Tuning a nanobody against a Segetibacter lipocalin-like protein

The target is a lipocalin-like domain-containing protein from Segetibacter: MKKSFFCLLLITLVSGSIKAQLANSKWKGVLELGSPVNVSFEFGKDTLAVMNLDQSSVLETMIYKVTNSTFTLVKVSGQSDCETSTIGKYKYEIKENTLILTTIEDVCEDRGPVLNNLKLVKNT

The starting binder is a nanobody (VHH): DVQLQESGGGLVQAGGSLRLSCAASGSTSGIYIVGWWRQAPGKEREFVARIILNLGIQLADSVKGRFTISIDSAENTLALQMNRLKPEDTAVYYCFAIADEQYWGQGTQVTVSS

Predicted complex (target, then binder):
Amino acid sequence: MKKSFFCLLLITLVSGSIKAQLANSKWKGVLELGSPVNVSFEFGKDTLAVMNLDQSSVLETMIYKVTNSTFTLVKVSGQSDCETSTIGKYKYEIKENTLILTTIEDVCEDRGPVLNNLKLVKNT
Amino acid sequence: DVQLQESGGGLVQAGGSLRLSCAASGSTSGIYIVGWWRQAPGKEREFVARIILNLGIQLADSVKGRFTISIDSAENTLALQMNRLKPEDTAVYYCFAIADEQYWGQGTQVTVSS
């Protein structure tokens, strides 16, 4: 009885905290787009906007999803040549104020190589 | 796993209308994008229309004002209403969905005769 209750609590806490860490957060870093570009990754509830901080403009808007096994991106609009049907799959890791993305699978050359091993720092 | 099945294709004269339907079965609760792509003979597959849940509808420029995309939530089907059809709209039309993976139907032929 009591052991089953504790197991259920642990399962629910892990699921909720993963999504909550990204939603409504902002993360700064540098993308290599032919030259270094200062960016902000701005997570909404279901969207990710990549802001060009050097030009005060939007580079890309995407849908993000977090599952038990993957973090996925699908383009909504923006400057990349990614097809809007292409799913990019990434591993993400949050340690303190650092977000690290690692590409699992993304055939879009404007996205997969650019986001692989990308480190971002939370903007508070 | 998701299975998609299109219906409603056929032969129609230029200026006419067709309504395509797409039924989804399997593990459909994770779907967040549904839409239509088409492929004409000898051409690459091209985007037609999609619904992005919680964001809205996107249409290709070539079909704006002529095509309407909708979901019948009671029947769990995706529809494409195609009006003022042109010979250039002749293609195989594919239903498309995104969840954890991409899912494609087998396609339905639309032929617009002049």

The site has two parts. Target strands offer nonpolar Ile63, Val74 and Val76, bordered by Thr47, Lys65 and Lys89, while a target loop supplies Thr84, Ser85 and Ile87. The nanobody rests CDR1 and CDR2 mostly on the strands, and meets the loop mainly through CDR3 and framework residue Trp37. Residues are numbered sequentially along each chain, not by an antibody scheme.

All the structures and binding effects here come from computation, not from experiment. Each mutant carries substitutions in the nanobody and is compared with the parent, meaning the best design so far.

1. What does p.Ile33Val + p.Glu101Asn do? Result: predicted binding is weaker. In the parent, Ile33 of CDR1 rests on target Ile63, and Glu101 of CDR3 forms a salt bridge with target Lys89. Valine is shorter and asparagine has no charge, so either could be responsible, but the mutant has no reliable pose to inspect. The parent stays.

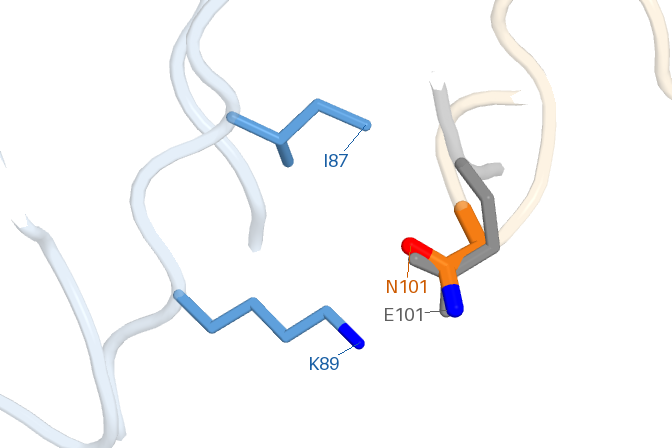
Close-up of p.Glu101Asn, with the old side chain gray, the new one orange, and target Ile87 and Lys89 blue. Dashes in these pictures mark polar contacts in a single prediction; the text follows the consensus of the predictions, so the two can differ.

2. How does p.Arg50Pro + p.Gln102Asn fare? Result: it ranks far worse and is dropped. The parent's Arg50, in CDR2, hydrogen-bonds to the backbone of target Lys75 and Thr84, and its Gln102 to that of target Ser85. Proline cannot replace arginine's bonds and may distort the nanobody's strand. With paired substitutions and an uncertain pose, that remains an inference.

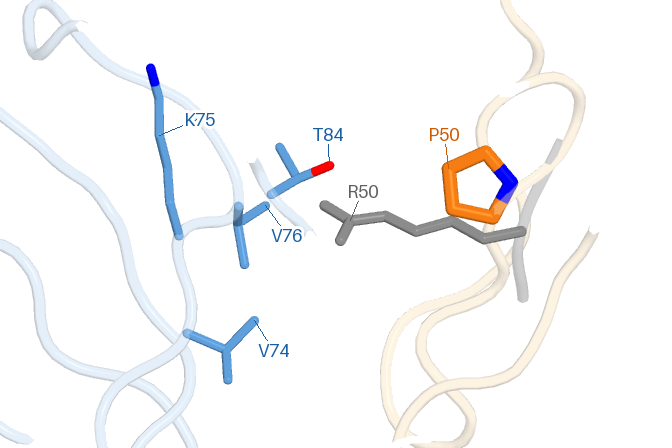
p.Arg50Pro laid onto the parent's pose, beside target Val74, Lys75, Val76 and Thr84.

3. What about p.Ile52Glu + p.Asp100Ser? Result: the pair is predicted to destabilize the complex greatly and is not kept. In the parent, Ile52 sits against target Ile63 and Val76, while Asp100 only grazes target Ile87 and Lys89. No dependable pose emerges, but burying a charge on a nonpolar patch is a plausible cost, since glutamate must give up its water.

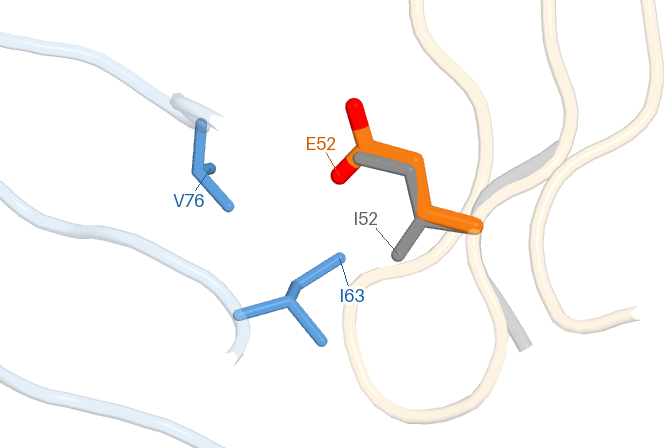
p.Ile52Glu laid onto the parent's pose, with target Ile63 and Val76.

4. What follows from p.Leu53Lys + p.Gln102Glu? Result: predicted binding is essentially unchanged, so the parent stays. Binder position 53 has no lasting target contact with either side chain. Glu102 lies along target Ser85, Thr86 and Ile87 and bonds to the backbone of Ile87 instead of Ser85, which may be an even trade.

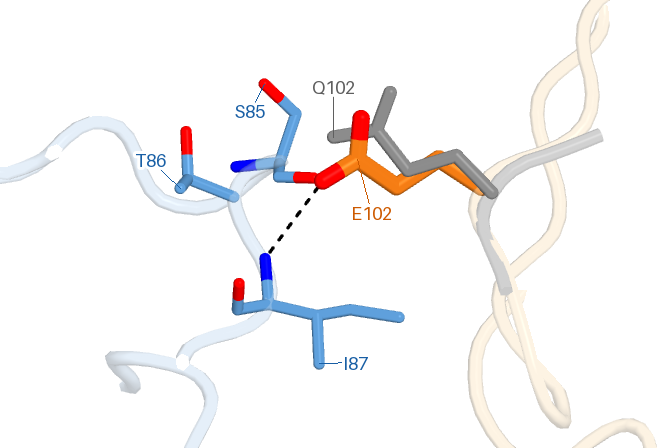
p.Gln102Glu beside target Ser85, Thr86 and Ile87.

5. How does p.Tyr32Phe + p.Arg50Ser compare? Result: it is expected to reduce affinity sharply and is discarded. The parent's Tyr32 leans on target Ile63 and Lys65, and phenylalanine preserves its ring. Serine is much too short to span the target backbone as Arg50 does, making it the likelier cause, although the mutant cannot be placed with confidence.

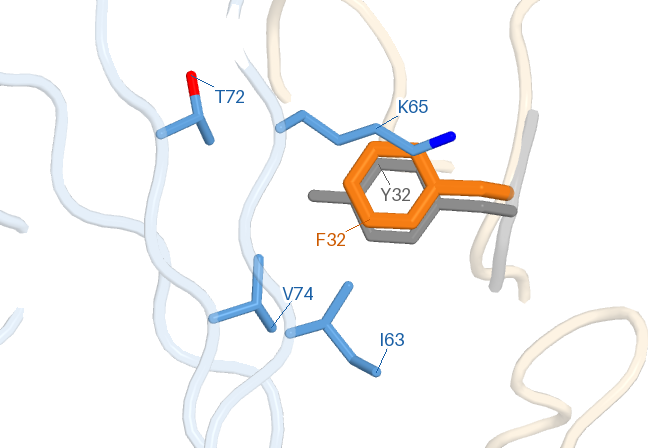
p.Tyr32Phe with target Ile63, Lys65, Thr72 and Val74.

6. What does p.Leu55Tyr do? Result: predicted binding is stronger. Leu55 in CDR2 contacts only Thr47 on the target, whereas tyrosine keeps that contact and extends over Ile63 and Val76. The broad ring probably helps by covering more of the nonpolar patch that binder Ile52 also touches. This mutant becomes the parent.

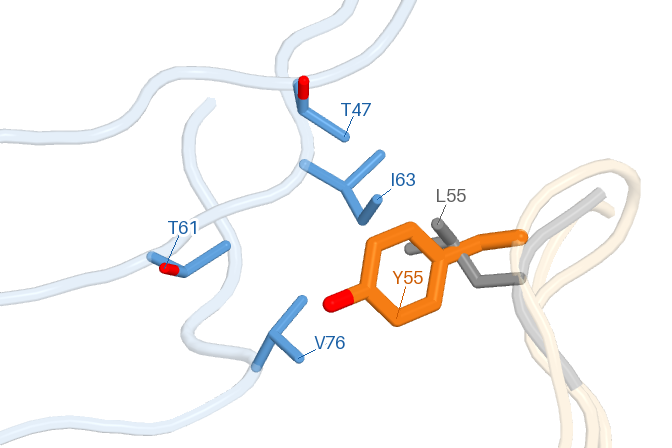
p.Leu55Tyr with target Thr47, Thr61, Ile63 and Val76.

7. What comes of p.Ser29Leu + p.Phe96His? Result: the mutant ranks better, and both substitutions carry forward. Binder position 29 makes no stable target contact before or after. His96 rests on target Ser85 as phenylalanine did, while binder Gln102 loses its packing against target Ile87. A more polar ring may suit the serine, but the contacts do not explain the gain, and neither substitution can claim it alone.

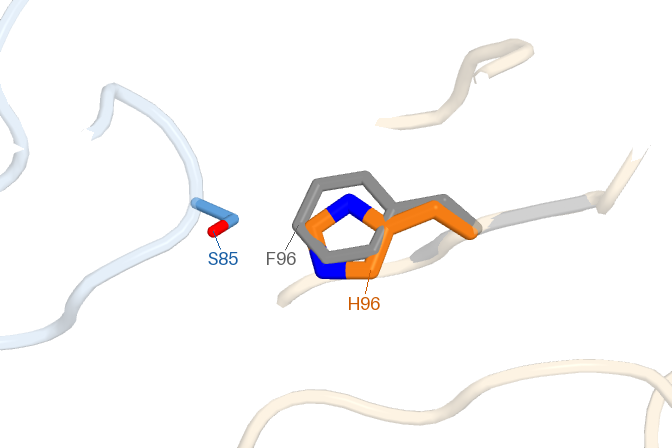
p.Phe96His beside target Ser85, with the old binder laid onto the new pose.

8. How does p.Leu29Tyr + p.Tyr55Met fare? Result: predicted binding is much weaker, and the parent stays. Binder position 29 still has no steady partner, and Met55 touches the same target residues as tyrosine: Thr47, Ile63 and Val76. Those contacts leave the loss unexplained. A flexible chain may cover the patch less well than a flat ring, though position 29 could also contribute.

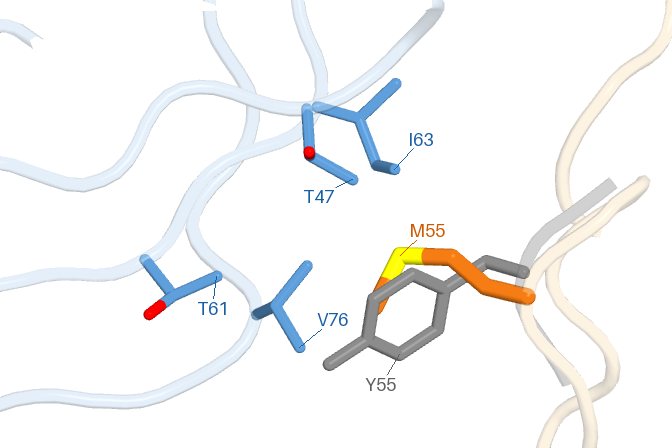
p.Tyr55Met with target Thr47, Thr61, Ile63 and Val76.

9. What is the effect of p.Asn54Lys? Result: it is predicted to destabilize the complex and is dropped. Both side chains merely brush target Asp46, so lysine gains no salt bridge there. Elsewhere, binder Arg45 loses a salt bridge to target Glu83, and binder Gln102 loses its bond to the target Ser85 backbone. This suggests a shift in how the nanobody sits.

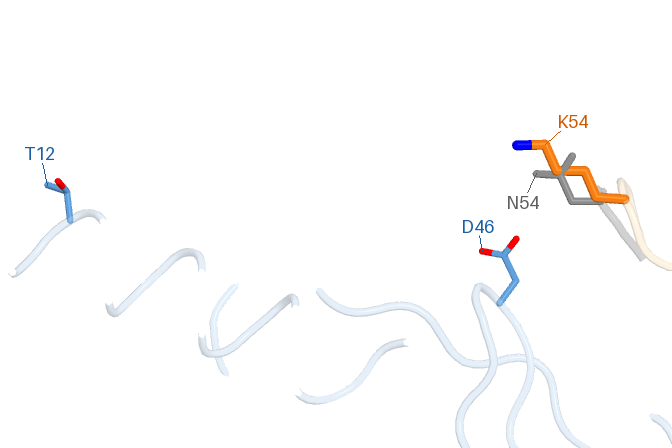
p.Asn54Lys with target Thr12 and Asp46.

10. What about p.Tyr32Ile? Result: it ranks far worse, so tyrosine stays. Isoleucine keeps the contact with target Lys65 but loses target Ile63, and binder Gln102 regaining target Ile87 does not make up for it. The shorter, branched side chain seems unable to span the strand surface as the aromatic ring does.

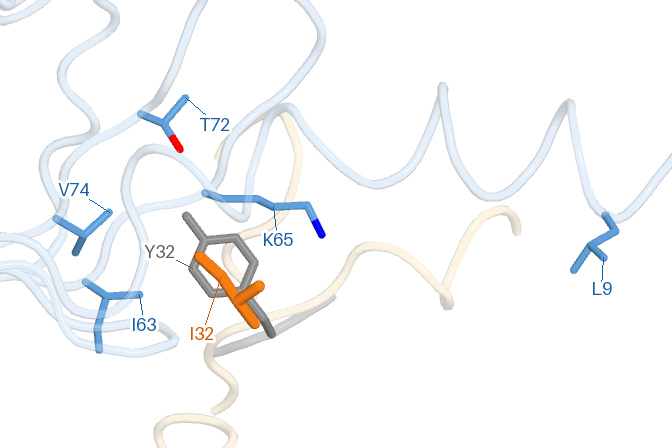
p.Tyr32Ile with target Leu9, Ile63, Lys65, Thr72 and Val74.

11. What does p.Arg50Ile + p.His96Phe do? Result: the pair is expected to reduce affinity greatly and is set aside. Isoleucine's side chain cannot make the hydrogen bonds that Arg50 gives to the target backbone. Phenylalanine has already been accommodated against target Ser85 in earlier parents, so suspicion falls mainly on position 50, without a trustworthy pose to confirm it.

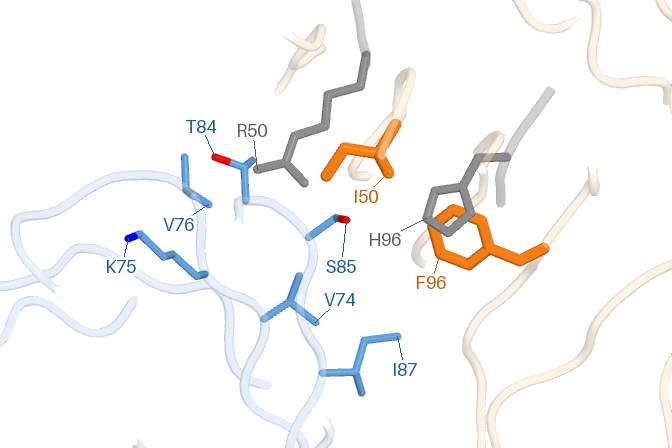
p.Arg50Ile + p.His96Phe with target Val74, Lys75, Val76, Thr84, Ser85 and Ile87.

12. How does p.Thr28Ile + p.Tyr32Glu compare? Result: predicted binding is far weaker, and neither substitution is kept. The parent's Thr28 has no persistent target contact, whereas its Tyr32 covers target Ile63 and Lys65. Glutamate could in principle pair with the lysine, but offers little nonpolar surface. The pose is unresolved, though losing the ring would fit the outcome of p.Tyr32Ile.

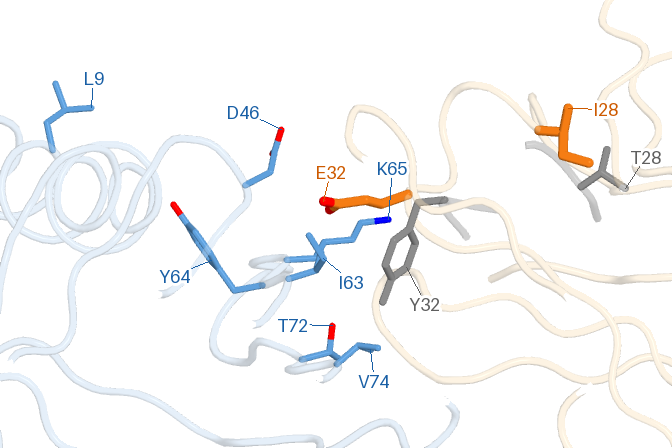
p.Thr28Ile + p.Tyr32Glu with target residues including Ile63, Tyr64, Lys65 and Val74.

13. What comes of p.Arg50Tyr + p.Gln58Arg? Result: it ranks far worse and is discarded. Both original residues hydrogen-bond to the target backbone, Arg50 at Lys75 and Thr84, and Gln58 at Val76. Such bonds need precise distances and angles, so an arginine at another position probably cannot stand in. The mutant settles into no convincing arrangement on the target.

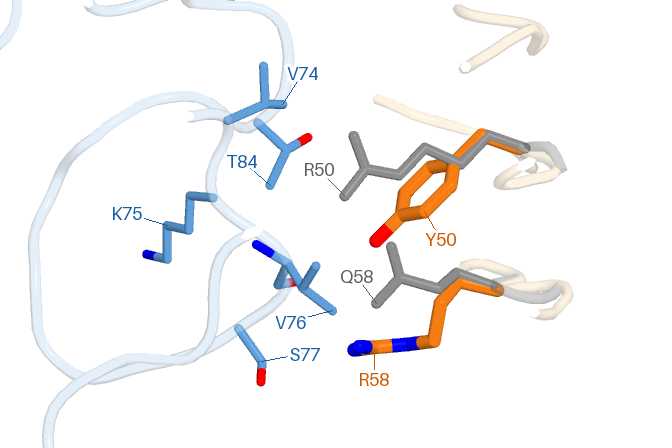
p.Arg50Tyr + p.Gln58Arg laid onto the parent's pose, with target Val74, Lys75, Val76, Ser77 and Thr84.

14. What follows from p.Leu53Lys + p.Gln102Asn? Result: the pair is predicted to stabilize the complex, giving a new parent. Lys53, like leucine, has no steady target partner. Asn102 keeps the bond to the target Ser85 backbone but no longer packs against that residue. Binder Ile33 also loses target Val74, and binder Ile98 loses target Ser85, so the contacts do not account for the gain. The shorter amide may be easier to hold in place, or lysine may better suit a position outside the interface.

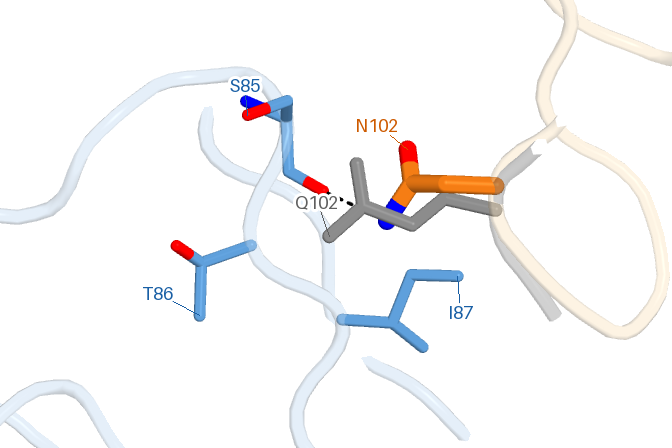
p.Gln102Asn beside target Ser85, Thr86 and Ile87.

15. How does p.Tyr55Leu + p.Asn102Gln fare? Result: predicted binding is much weaker, and the parent stays. Both substitutions restore starting residues. Leu55 touches target Val76 but gives up Thr47 and Ile63, while Gln102 only skims the target loop, without the backbone bond. Binder Ile52 loses target Val76, although binder Ile98 regains target Ser85. Both parts of the site appear to loosen.

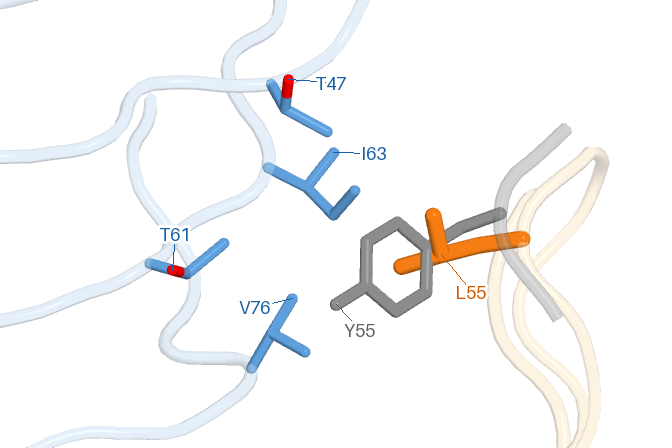
p.Tyr55Leu with target Thr47, Thr61, Ile63 and Val76.

16. What is the effect of p.Ile52Val? Result: it is expected to reduce affinity, so isoleucine stays. Valine still meets target Ile63 but no longer reaches target Val76. The side chains differ by a single carbon, which suggests that this position needs length as well as nonpolar character.

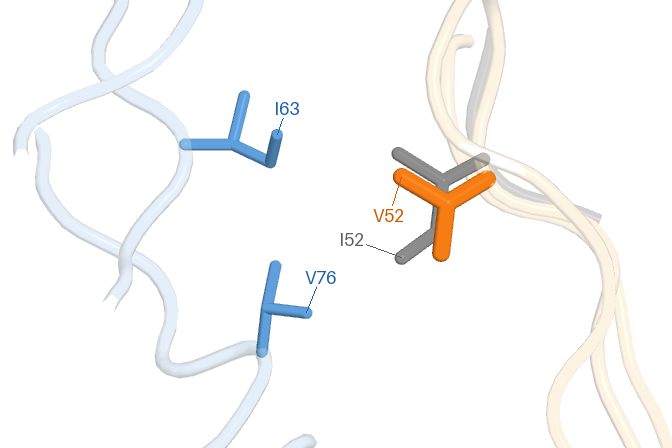
p.Ile52Val with target Ile63 and Val76.

17. What does p.Ala99Ile do? Result: the mutant ranks worse and is dropped. Ala99 in CDR3 makes only glancing contact with target Ile87, and the larger isoleucine finds no steady partner. The contacts say little about why; a branched side chain may alter the preferred shape of CDR3.

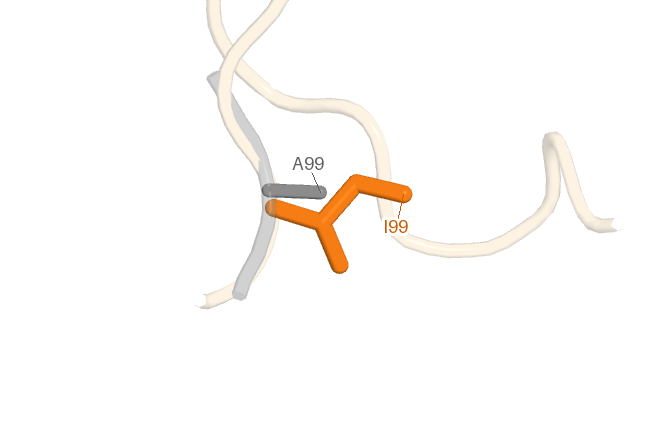
p.Ala99Ile, with no target residue near enough to draw.

The best design overall is mutant 14, which ranks far better than the start and has a confidently predicted interface. It carries p.Ser29Leu + p.Leu53Lys + p.Leu55Tyr + p.Phe96His + p.Gln102Asn.

Its sequence is: DVQLQESGGGLVQAGGSLRLSCAASGSTLGIYIVGWWRQAPGKEREFVARIIKNYGIQLADSVKGRFTISIDSAENTLALQMNRLKPEDTAVYYCHAIADENYWGQGTQVTVSS

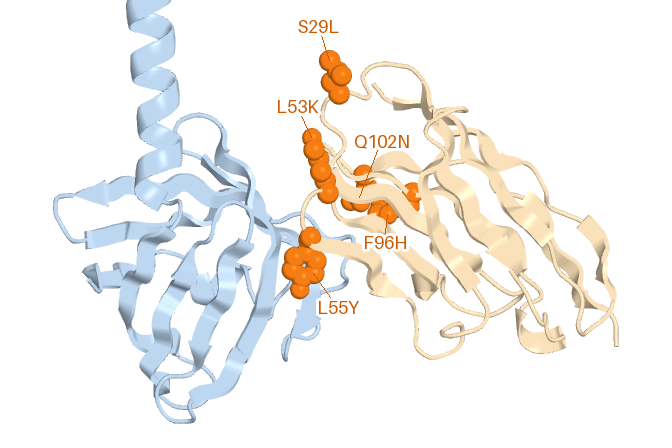
The whole final complex, with the target pale blue, the binder pale orange, and side chains that differ from the start as orange spheres.

On the target's strands, the predictions favor broad coverage of the patch around Ile63. Binder Tyr32 spans target Ile63 and Lys65, binder Ile52 bridges target Ile63 and Val76, and binder Tyr55 covers that same pair plus target Thr47. Single substitutions support aromatic rings at 32 and 55 and the full reach of isoleucine at 52.

They also favor polar side chains that bond to the target backbone: binder Arg50 to Lys75 and Thr84, binder Gln58 to Val76, and binder Asn102 to Ser85. Every mutant lacking Arg50 ranks far worse, though none of these positions is changed alone. The nanobody completes the interface with the rings of Trp37 and His96 against target Ser85, and nonpolar Ile98 against target Val74 and Ile87.

The predictions argue against replacing binder Arg50, removing the rings at 32 or 55, shortening 52, or bringing acidic side chains onto the nonpolar patch. They also disfavor lysine at 54 and isoleucine at 99, even though those binder positions hardly meet the target.